# Stepwise changes to a minibinder for an N-acetyltransferase

Our target was 2,3,4,5-tetrahydropyridine-2,6-dicarboxylate N-acetyltransferase.

Target sequence: MAQERFSNWQPPVFDERGMTKWMWMCQHRQNLKLGPLCDIGAFTYINAKEGVEIGERAQIGSHCSIYSVSTIDEKKGRVVIGKNARVGSHSVIMPGVSIGENAVVGAMSFVNADIPAGSVAVGCPARVIKKN

Starting binder sequence: PSELERAIEALAADPGLYPDYDQGSAVDKLLGEAYTEDKDAEVEAAALKVIASSKFDDRSKRLARTHLDVVRNQ

Structure prediction before any mutation:
């Protein structure tokens, strides 16, 4: 709370490869929308070809994969990660998924369906296990 | 109608009511904020209202269905 009030958060800067100084990367970054104070862990890959939105103060762990397109199963669709949502490290978010405001996704989850706002989901495939 | 149902009706009548949210995200937020044992019936009724309404887009209805499944333990 107090730490957030004194943050000098700025939008990320990407190098020619789409990599940030925090070691996460985004392809098609023109289609990435980030809210202020969001935090994305190292080695996370984002493919925003069909759009990815990550809300204010959302926390994405390290080594996540966020796909708005999947060529193997030919799925595509905008991914929305809501305000204050938390996505645990090593999770995979599939095309078209919405992760709701204040939702929590446990580490190592495979998310191929929406996670409702205010809920907690874990697993492969991820399942809602409780309301927050 | 419940307070939550009235909130859903207000959103249907005024698309700009939550300027930082698209319609689906606003529905999702309203239903998720009501998660208590005392409000599961309100969430069910409000989600059904969204699903049945021509005022809500497919994404909003999809998100409402997800909440319906949660309160019905599916």
């Amino acid at each position: 709370m107090a730490q957030e009030r004194f943050s000098n958060w700025q939008p990320p800067v990407f190098d020619e490869r789409g990599m940030t100084k925090w070691m996460w990367m985004c392809q098609h970054r023109q289609n990435l929308k980030l809210g202020p104070l969001c935090d994305i862990g190292a080695f996370t890959y984002i493919n925003a070809k069909e759009g990815v939105e990550i809300g204010e103060r959302a926390q994405i762990g390290s080594h996540c994969s966020i796909y708005s397109v999947s060529t193997i199963d030919e799925k595509k669709g905008r991914v929305v990660i809501g305000k204050n949502a938390r996505v645990g490290s090593h999770s995979v978010i599939m095309p078209g998924v919405s992760i709701g405001e204040n939702a929590v996704v446990g580490a190592m989850s495979f998310v191929n369906a929406d996670i409702p706002a205010g809920s907690v989901a874990v697993g492969c495939p991820a399942r809602v296990i409780k309301k927050n | 109608p419940s307070e939550l149902e009235r909130a859903i009706e207000a959103l249907a009548a005024d698309p700009g009511l939550y300027p930082d949210y698209d319609q689906g995200s606003a529905v999702d937020k309203l239903l998720g904020e009501a998660y208590t044992e005392d409000k599961d019936a309100e969430v069910e009724a409000a989600a059904l209202k969204v699903i049945a309404s021509s005022k809500f887009d497919d994404r909003s209805k999809r998100l409402a269905r997800t909440h319906l499944d949660v309160v019905r333990n599916q």

All the structures and binding effects here came from model predictions, so experiments might tell a different story.

## Step 1: Asp22→Ile + Asp28→Phe + Tyr35→Gln

We began with these three binder replacements, and the design came out far behind in the prediction. In the starting binder, our baseline, loop residue Asp22 formed a salt bridge with target Arg78. On helix 2, Asp28 hydrogen-bonded to the backbone of target Ala117, and Tyr35 lay against target Gly118 and Lys131. Hydrophobic side chains cannot do either aspartate's polar job, a plausible cost, although the variant could not be placed reliably on the target.

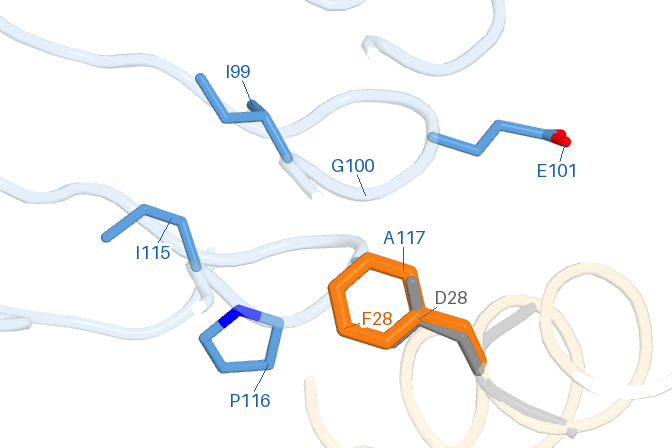
Asp28→Phe overlaid on the baseline pose near target Glu101, Pro116 and Ala117, with the old side chain gray, the new one orange and target residues blue. The close-ups each come from a single predicted structure, whose polar contacts are dashed; the text follows the consensus of the predictions, so the two can differ.

## Step 2: Asp28→Phe + Tyr35→His + Arg59→Glu

This combination, again made on the starting design, was predicted to be very damaging. Binder Arg59, on helix 4, hydrogen-bonded to target Ser98 but sat near the positive target Arg78, so you might have expected glutamate to suit it. No dependable complex emerged, however, and any benefit could have been hidden by the bulky ring at 28 or the smaller ring at 35.

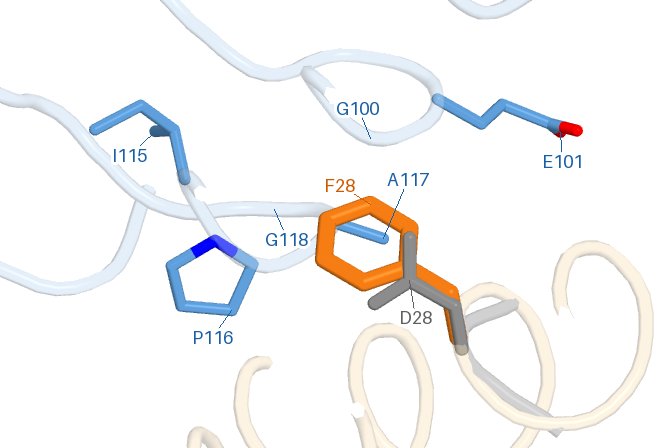
Asp28→Phe superimposed on the baseline pose beside target Pro116, Ala117 and Gly118.

## Step 3: Asp28→Asn + Leu31→Phe

With this pair on helix 2, the modelled interaction got much weaker, and the binder's position became uncertain. Asparagine kept roughly the shape of aspartate, which had met target Ala117, but removed its charge. Binder Leu31 had no lasting target contact, so a larger residue there may have disturbed the binder's own packing. We could not separate the two effects.

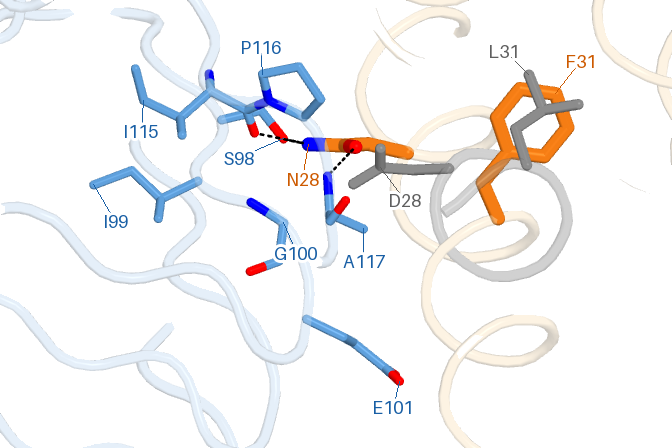
Asp28→Asn + Leu31→Phe, shown with target Glu101, Pro116 and Ala117.

## Step 4: Ser25→Glu + Tyr35→Trp + Val50→Ile

These replacements came out far ahead in the prediction, and all three entered the baseline. Where binder Tyr35 had rested on target Gly118 and Lys131, Trp35 lay against target Ser119 and Lys131, with a backbone hydrogen bond to that lysine. Nearby, binder Thr36 gained contact with target Gly118, and binder Asp38 gained a salt bridge to target Lys131.

The broader ring may have seated this end of helix 2 better, though it was never tested alone. Its companions offered less explanation: binder Ser25 had grazed target Val80, Glu25 sat near the like charge of target Glu53, and position 50 on helix 3 made no consistent target contact before or after.

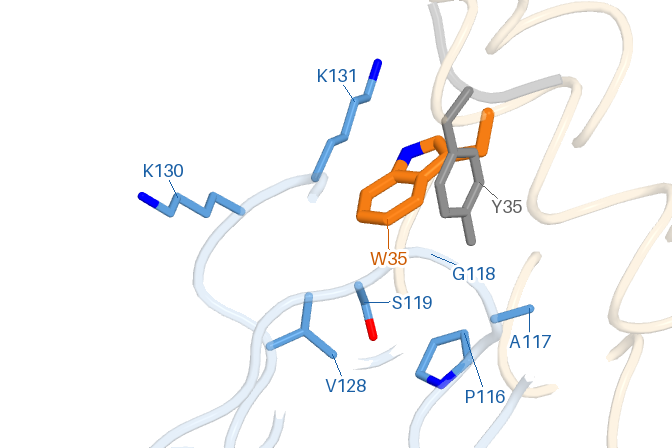
Tyr35→Trp among target Gly118, Ser119 and Lys131.

## Step 5: Tyr21→Trp + Arg59→Lys + Arg62→Glu

Against the new baseline, this set was predicted to be severely damaging. Binder Tyr21, in a loop, had touched target Lys83 and hydrogen-bonded to target Glu101. On helix 4, Arg62 had bonded to the backbone of target Gly96 and paired with target Asp114. Reversing that charge probably turned attraction into repulsion, but we had no trustworthy structure to check.

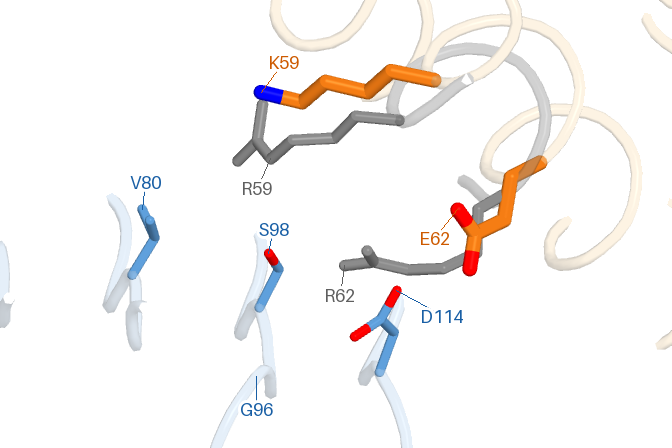
Arg62→Glu + Arg59→Lys with target Val80, Gly96, Ser98 and Asp114.

## Step 6: Asp20→Lys + Asp28→Pro + Arg59→Lys

Here the variant fell far behind in the prediction, without a well-defined binding position. Asp20, in a binder loop, had formed a salt bridge with target Lys83, which another lysine would tend to repel. Proline lacks a backbone amide hydrogen, so it may have strained helix 2 just where that helix met target Pro116 and Ala117.

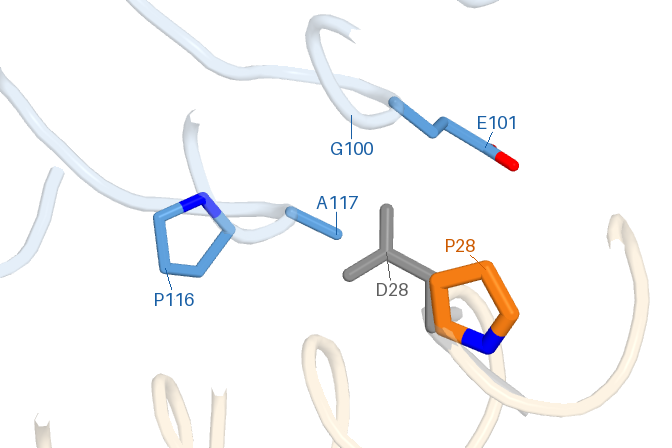
Asp28→Pro beside target Gly100, Glu101, Pro116 and Ala117.

## Step 7: Gly16→Asn + Thr36→Val

This pair was predicted to be tolerated, leaving things about level, and was not carried forward. Binder loop position 16 had no regular target contact with either residue. On helix 2, Val36 rested on target Gly118 just as threonine had. The two are similar in shape, which suggested that the threonine hydroxyl was dispensable.

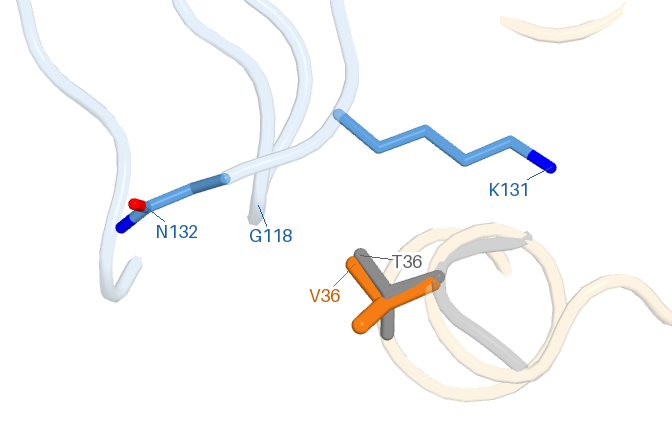
Thr36→Val with target Gly118, Lys131 and Asn132.

## Step 8: Asp20→Trp + Tyr21→Trp + Trp35→Tyr

The modelled interaction became far weaker with these replacements. Binder Trp20 gave up the salt bridge to target Lys83 and found no stable partner. Binder Trp21, lacking tyrosine's hydroxyl, lost the hydrogen bond to target Glu101 and only brushed it. Notice that binder Tyr35 kept the contacts with target Ser119 and Lys131, backbone hydrogen bond included. Those did not require tryptophan, then, and the visible losses lay in the loop.

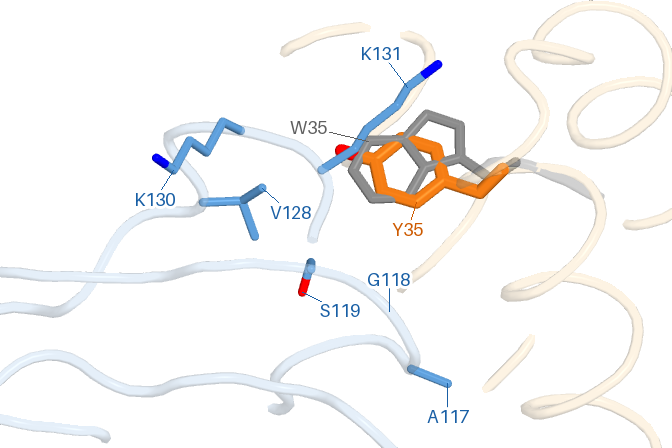
Trp35→Tyr next to target Gly118, Ser119 and Lys131.

## Step 9: Lys29→Leu + Leu63→His

Together, these two were predicted to be highly damaging, and left the binding arrangement unresolved. Binder Lys29, on helix 2, had lain against target Glu101 in a salt bridge that leucine could not reproduce. On helix 4, Leu63 had touched target Asp114, where a flat, polar histidine may have fitted poorly.

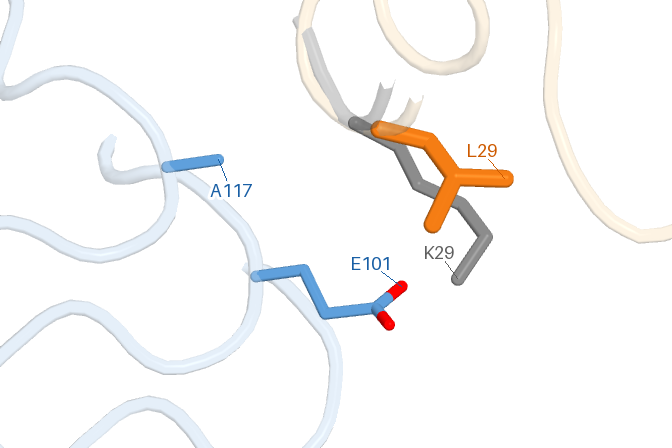
Lys29→Leu placed on the baseline pose, with target Glu101 and Ala117.

## Step 10: Asp28→Glu + Asp38→Glu + Arg59→Lys

These replacements preserved every charge, yet came out far behind in the prediction. The original binder residues had reached target Ala117, Lys131 and Ser98, respectively. Both acids grew by a carbon, and lysine lacked arginine's branched tip. With no reliable complex to inspect, we could only infer that reach and geometry mattered somewhere among the three.

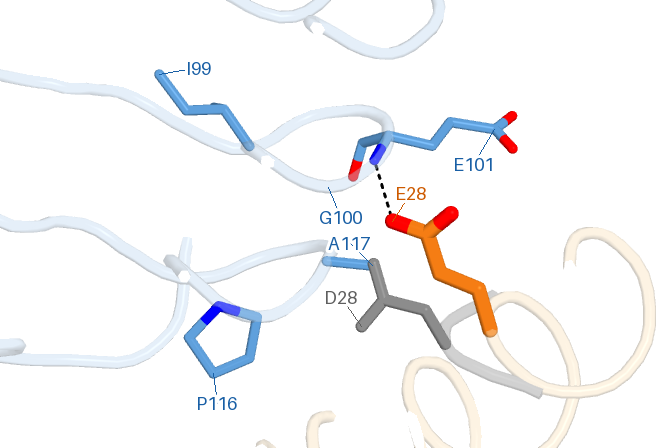
Asp28→Glu near target Gly100, Pro116 and Ala117.

## Step 11: Trp35→Asp + Thr36→Tyr

Changing these neighbors made the modelled interaction much weaker, with no convincing placement of the binder. Aspartate might have paired with target Lys131, but it removed the broad ring that had covered that lysine and target Ser119. Tyrosine may also have been too large for threonine's place against target Gly118.

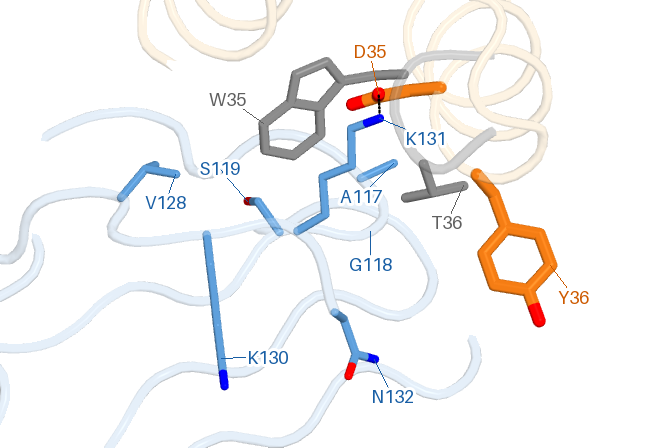
Trp35→Asp + Thr36→Tyr alongside target Gly118, Ser119 and Lys131.

## Step 12: Tyr21→Arg + Asp38→Glu + Val70→Tyr

The prediction put this trio far behind the baseline. Binder Arg21 traded tyrosine's hydrogen bond to target Glu101 for a salt bridge, but brought positive charge close to target Lys83. Binder loop residue Glu38 scarcely met target Lys131, losing aspartate's salt bridge. On helix 4, Tyr70 kept target Val128 and added target Pro116, while binder Glu33 no longer sat near the like charge of target Glu101. Apparently these gains did not cover the costs.

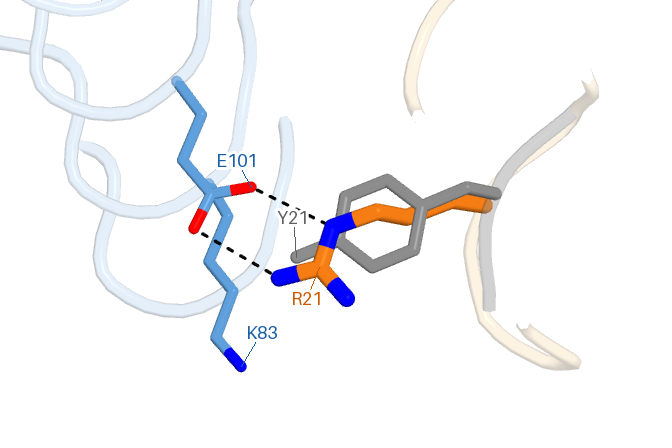
Tyr21→Arg with target Lys83 and Glu101.

## Step 13: Trp35→Lys + Leu63→Phe + Val70→Ala

This set was predicted to do heavy damage, and its binding geometry stayed in doubt. Lysine put a positive charge where the binder's ring had met target Lys131. On helix 4, phenylalanine added bulk at the contact with target Asp114, while alanine offered less surface to target Val128. Any of these could have contributed.

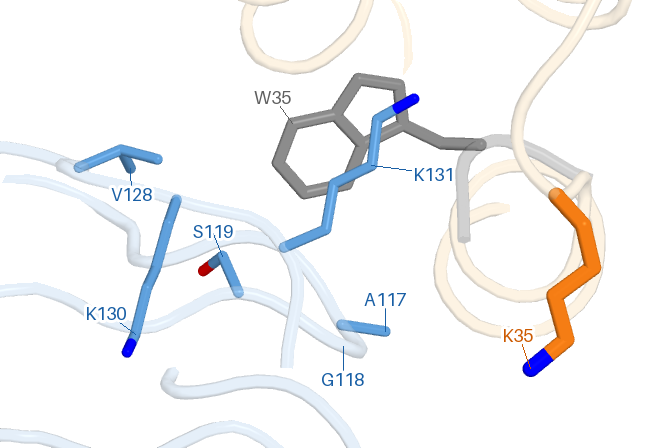
Trp35→Lys overlaid on the baseline pose near target Ser119, Val128 and Lys131.

## Step 14: Glu25→Lys + Arg62→Met

With these two, the modelled interaction weakened sharply. Binder Lys25 turned a like-charge encounter with target Glu53 into a salt bridge. But binder Met62 lost arginine's hydrogen bond to target Gly96 and its salt bridge to target Asp114, which it merely grazed. Binder Tyr21 also slipped off target Lys83. The likeliest reading was that Arg62 was worth more than the new charge pair.

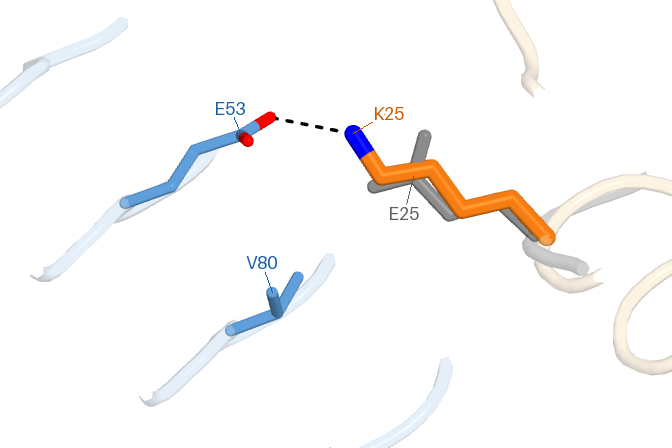
Glu25→Lys beside target Glu53 and Val80.

## Step 15: Asp28→Asn + Lys29→Tyr + Thr36→Gly

These helix 2 replacements landed far behind in the prediction. They removed the charge at 28, the positive partner of target Glu101, and the side chain next to target Gly118. Glycine may have loosened the helix as well, though the predicted complex was too uncertain to show what had happened.

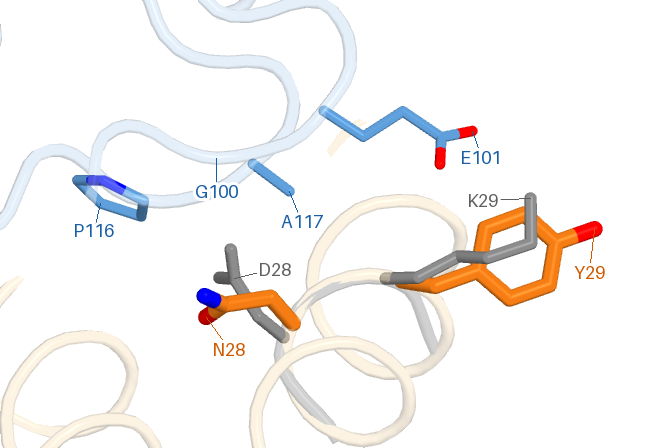
Asp28→Asn + Lys29→Tyr superimposed on the baseline pose, with target Glu101, Pro116 and Ala117.

## Step 16: Gln23→Arg + Val71→Ile

This pair was predicted to be advantageous, and both joined the baseline. Neither position 23 on helix 2 nor position 71 on helix 4 touched the target consistently, before or after. Binder Thr66 did gain a contact with target Asp114, perhaps through a small shift of helix 4, but the replaced residues' own contacts did not explain the gain.

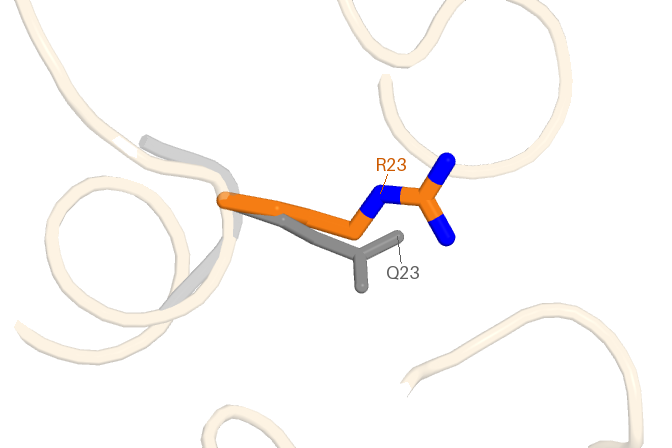
Gln23→Arg, with no target residue near enough to be drawn.

## Step 17: Asp28→Asn + Thr36→Asn + Leu63→Ile

Relative to that updated baseline, these three made the modelled interaction much weaker. Binder Asn28 kept the hydrogen bond to target Ala117 and added one to the backbone of target Ile115. Binder Asn36 bonded to the backbone of target Gly118, where threonine had simply rested, and Ile63 on helix 4 touched target Ser98 instead of Asp114.

Elsewhere, binder Lys29 lost its packing against target Glu101, binder Asp40 lost its salt bridge to target Lys131, and binder Asp22 approached the negative target Glu53. The extra hydrogen bonds seemed to come with a poorer overall fit.

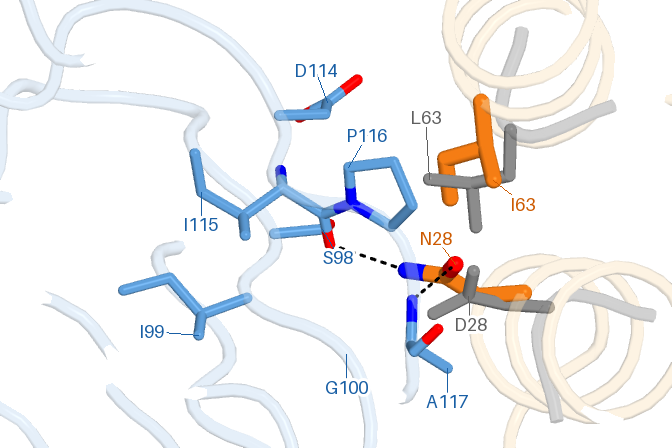
Asp28→Asn + Leu63→Ile among target Ser98, Asp114, Ile115 and Ala117.

## Step 18: Glu25→Tyr + Gly32→Met + Trp35→Lys

This combination came out far behind in the prediction and yielded no credible complex. On helix 2, Glu25 had rested on target Val80, and Gly32 had just skimmed target Ala117, possibly leaving little room for methionine. Lysine at 35 again exchanged an aromatic surface for a charge likely to repel target Lys131.

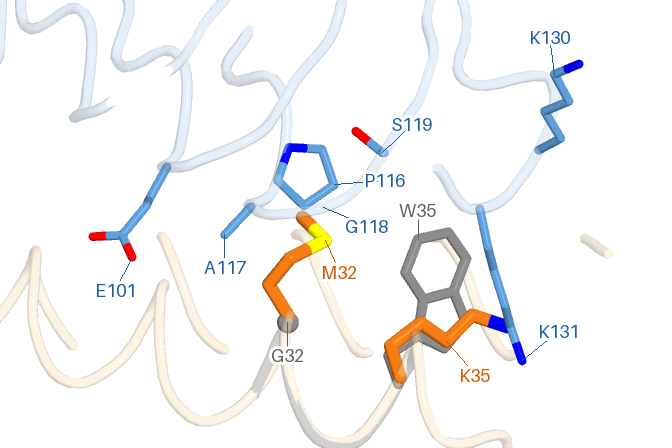
Trp35→Lys + Gly32→Met placed on the baseline pose near target Ala117, Ser119 and Lys131.

## The resulting design: Gln23→Arg + Ser25→Glu + Tyr35→Trp + Val50→Ile + Val71→Ile

The best design combined steps 4 and 16. It came out far ahead of the start in the prediction, with a confidently modelled interface.

Final binder sequence: PSELERAIEALAADPGLYPDYDRGEAVDKLLGEAWTEDKDAEVEAAALKIIASSKFDDRSKRLARTHLDVIRNQ

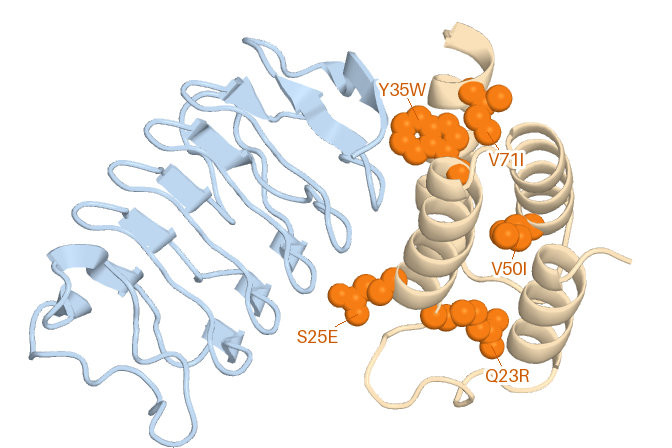
The whole final complex, with the target pale blue, the binder pale orange and side chains that differ from the start as orange spheres.

So what did this target want? Since replacements always came in groups, the lessons for single positions remained inferences. The predictions favored an aromatic residue at binder position 35, tryptophan in the best design, against target Ser119 and Lys131, with binder Asp38 and Asp40 pairing with that lysine. A compact threonine or valine at 36 suited target Gly118. Aspartate was favored at 28, by target Ala117, as every variant that replaced it fell far behind.

Around target Glu101, the predictions favored binder Tyr21 and Lys29, with binder Asp22 pairing with target Arg78. On helix 4, they favored Arg62 reaching target Gly96, Ser98 and Asp114, supported by Arg59. Binder Leu63, Thr66, His67 and Val70 supplied moderately sized side chains across target Asp114, Pro116 and Val128.

The predictions disfavored sets that put a charge at 35, removed Arg62, placed tryptophan or arginine at 21, or lengthened the interface aspartates. A new salt bridge or hydrogen bond did not rescue designs that gave up established contacts, and both predicted gains left the main polar partners in place.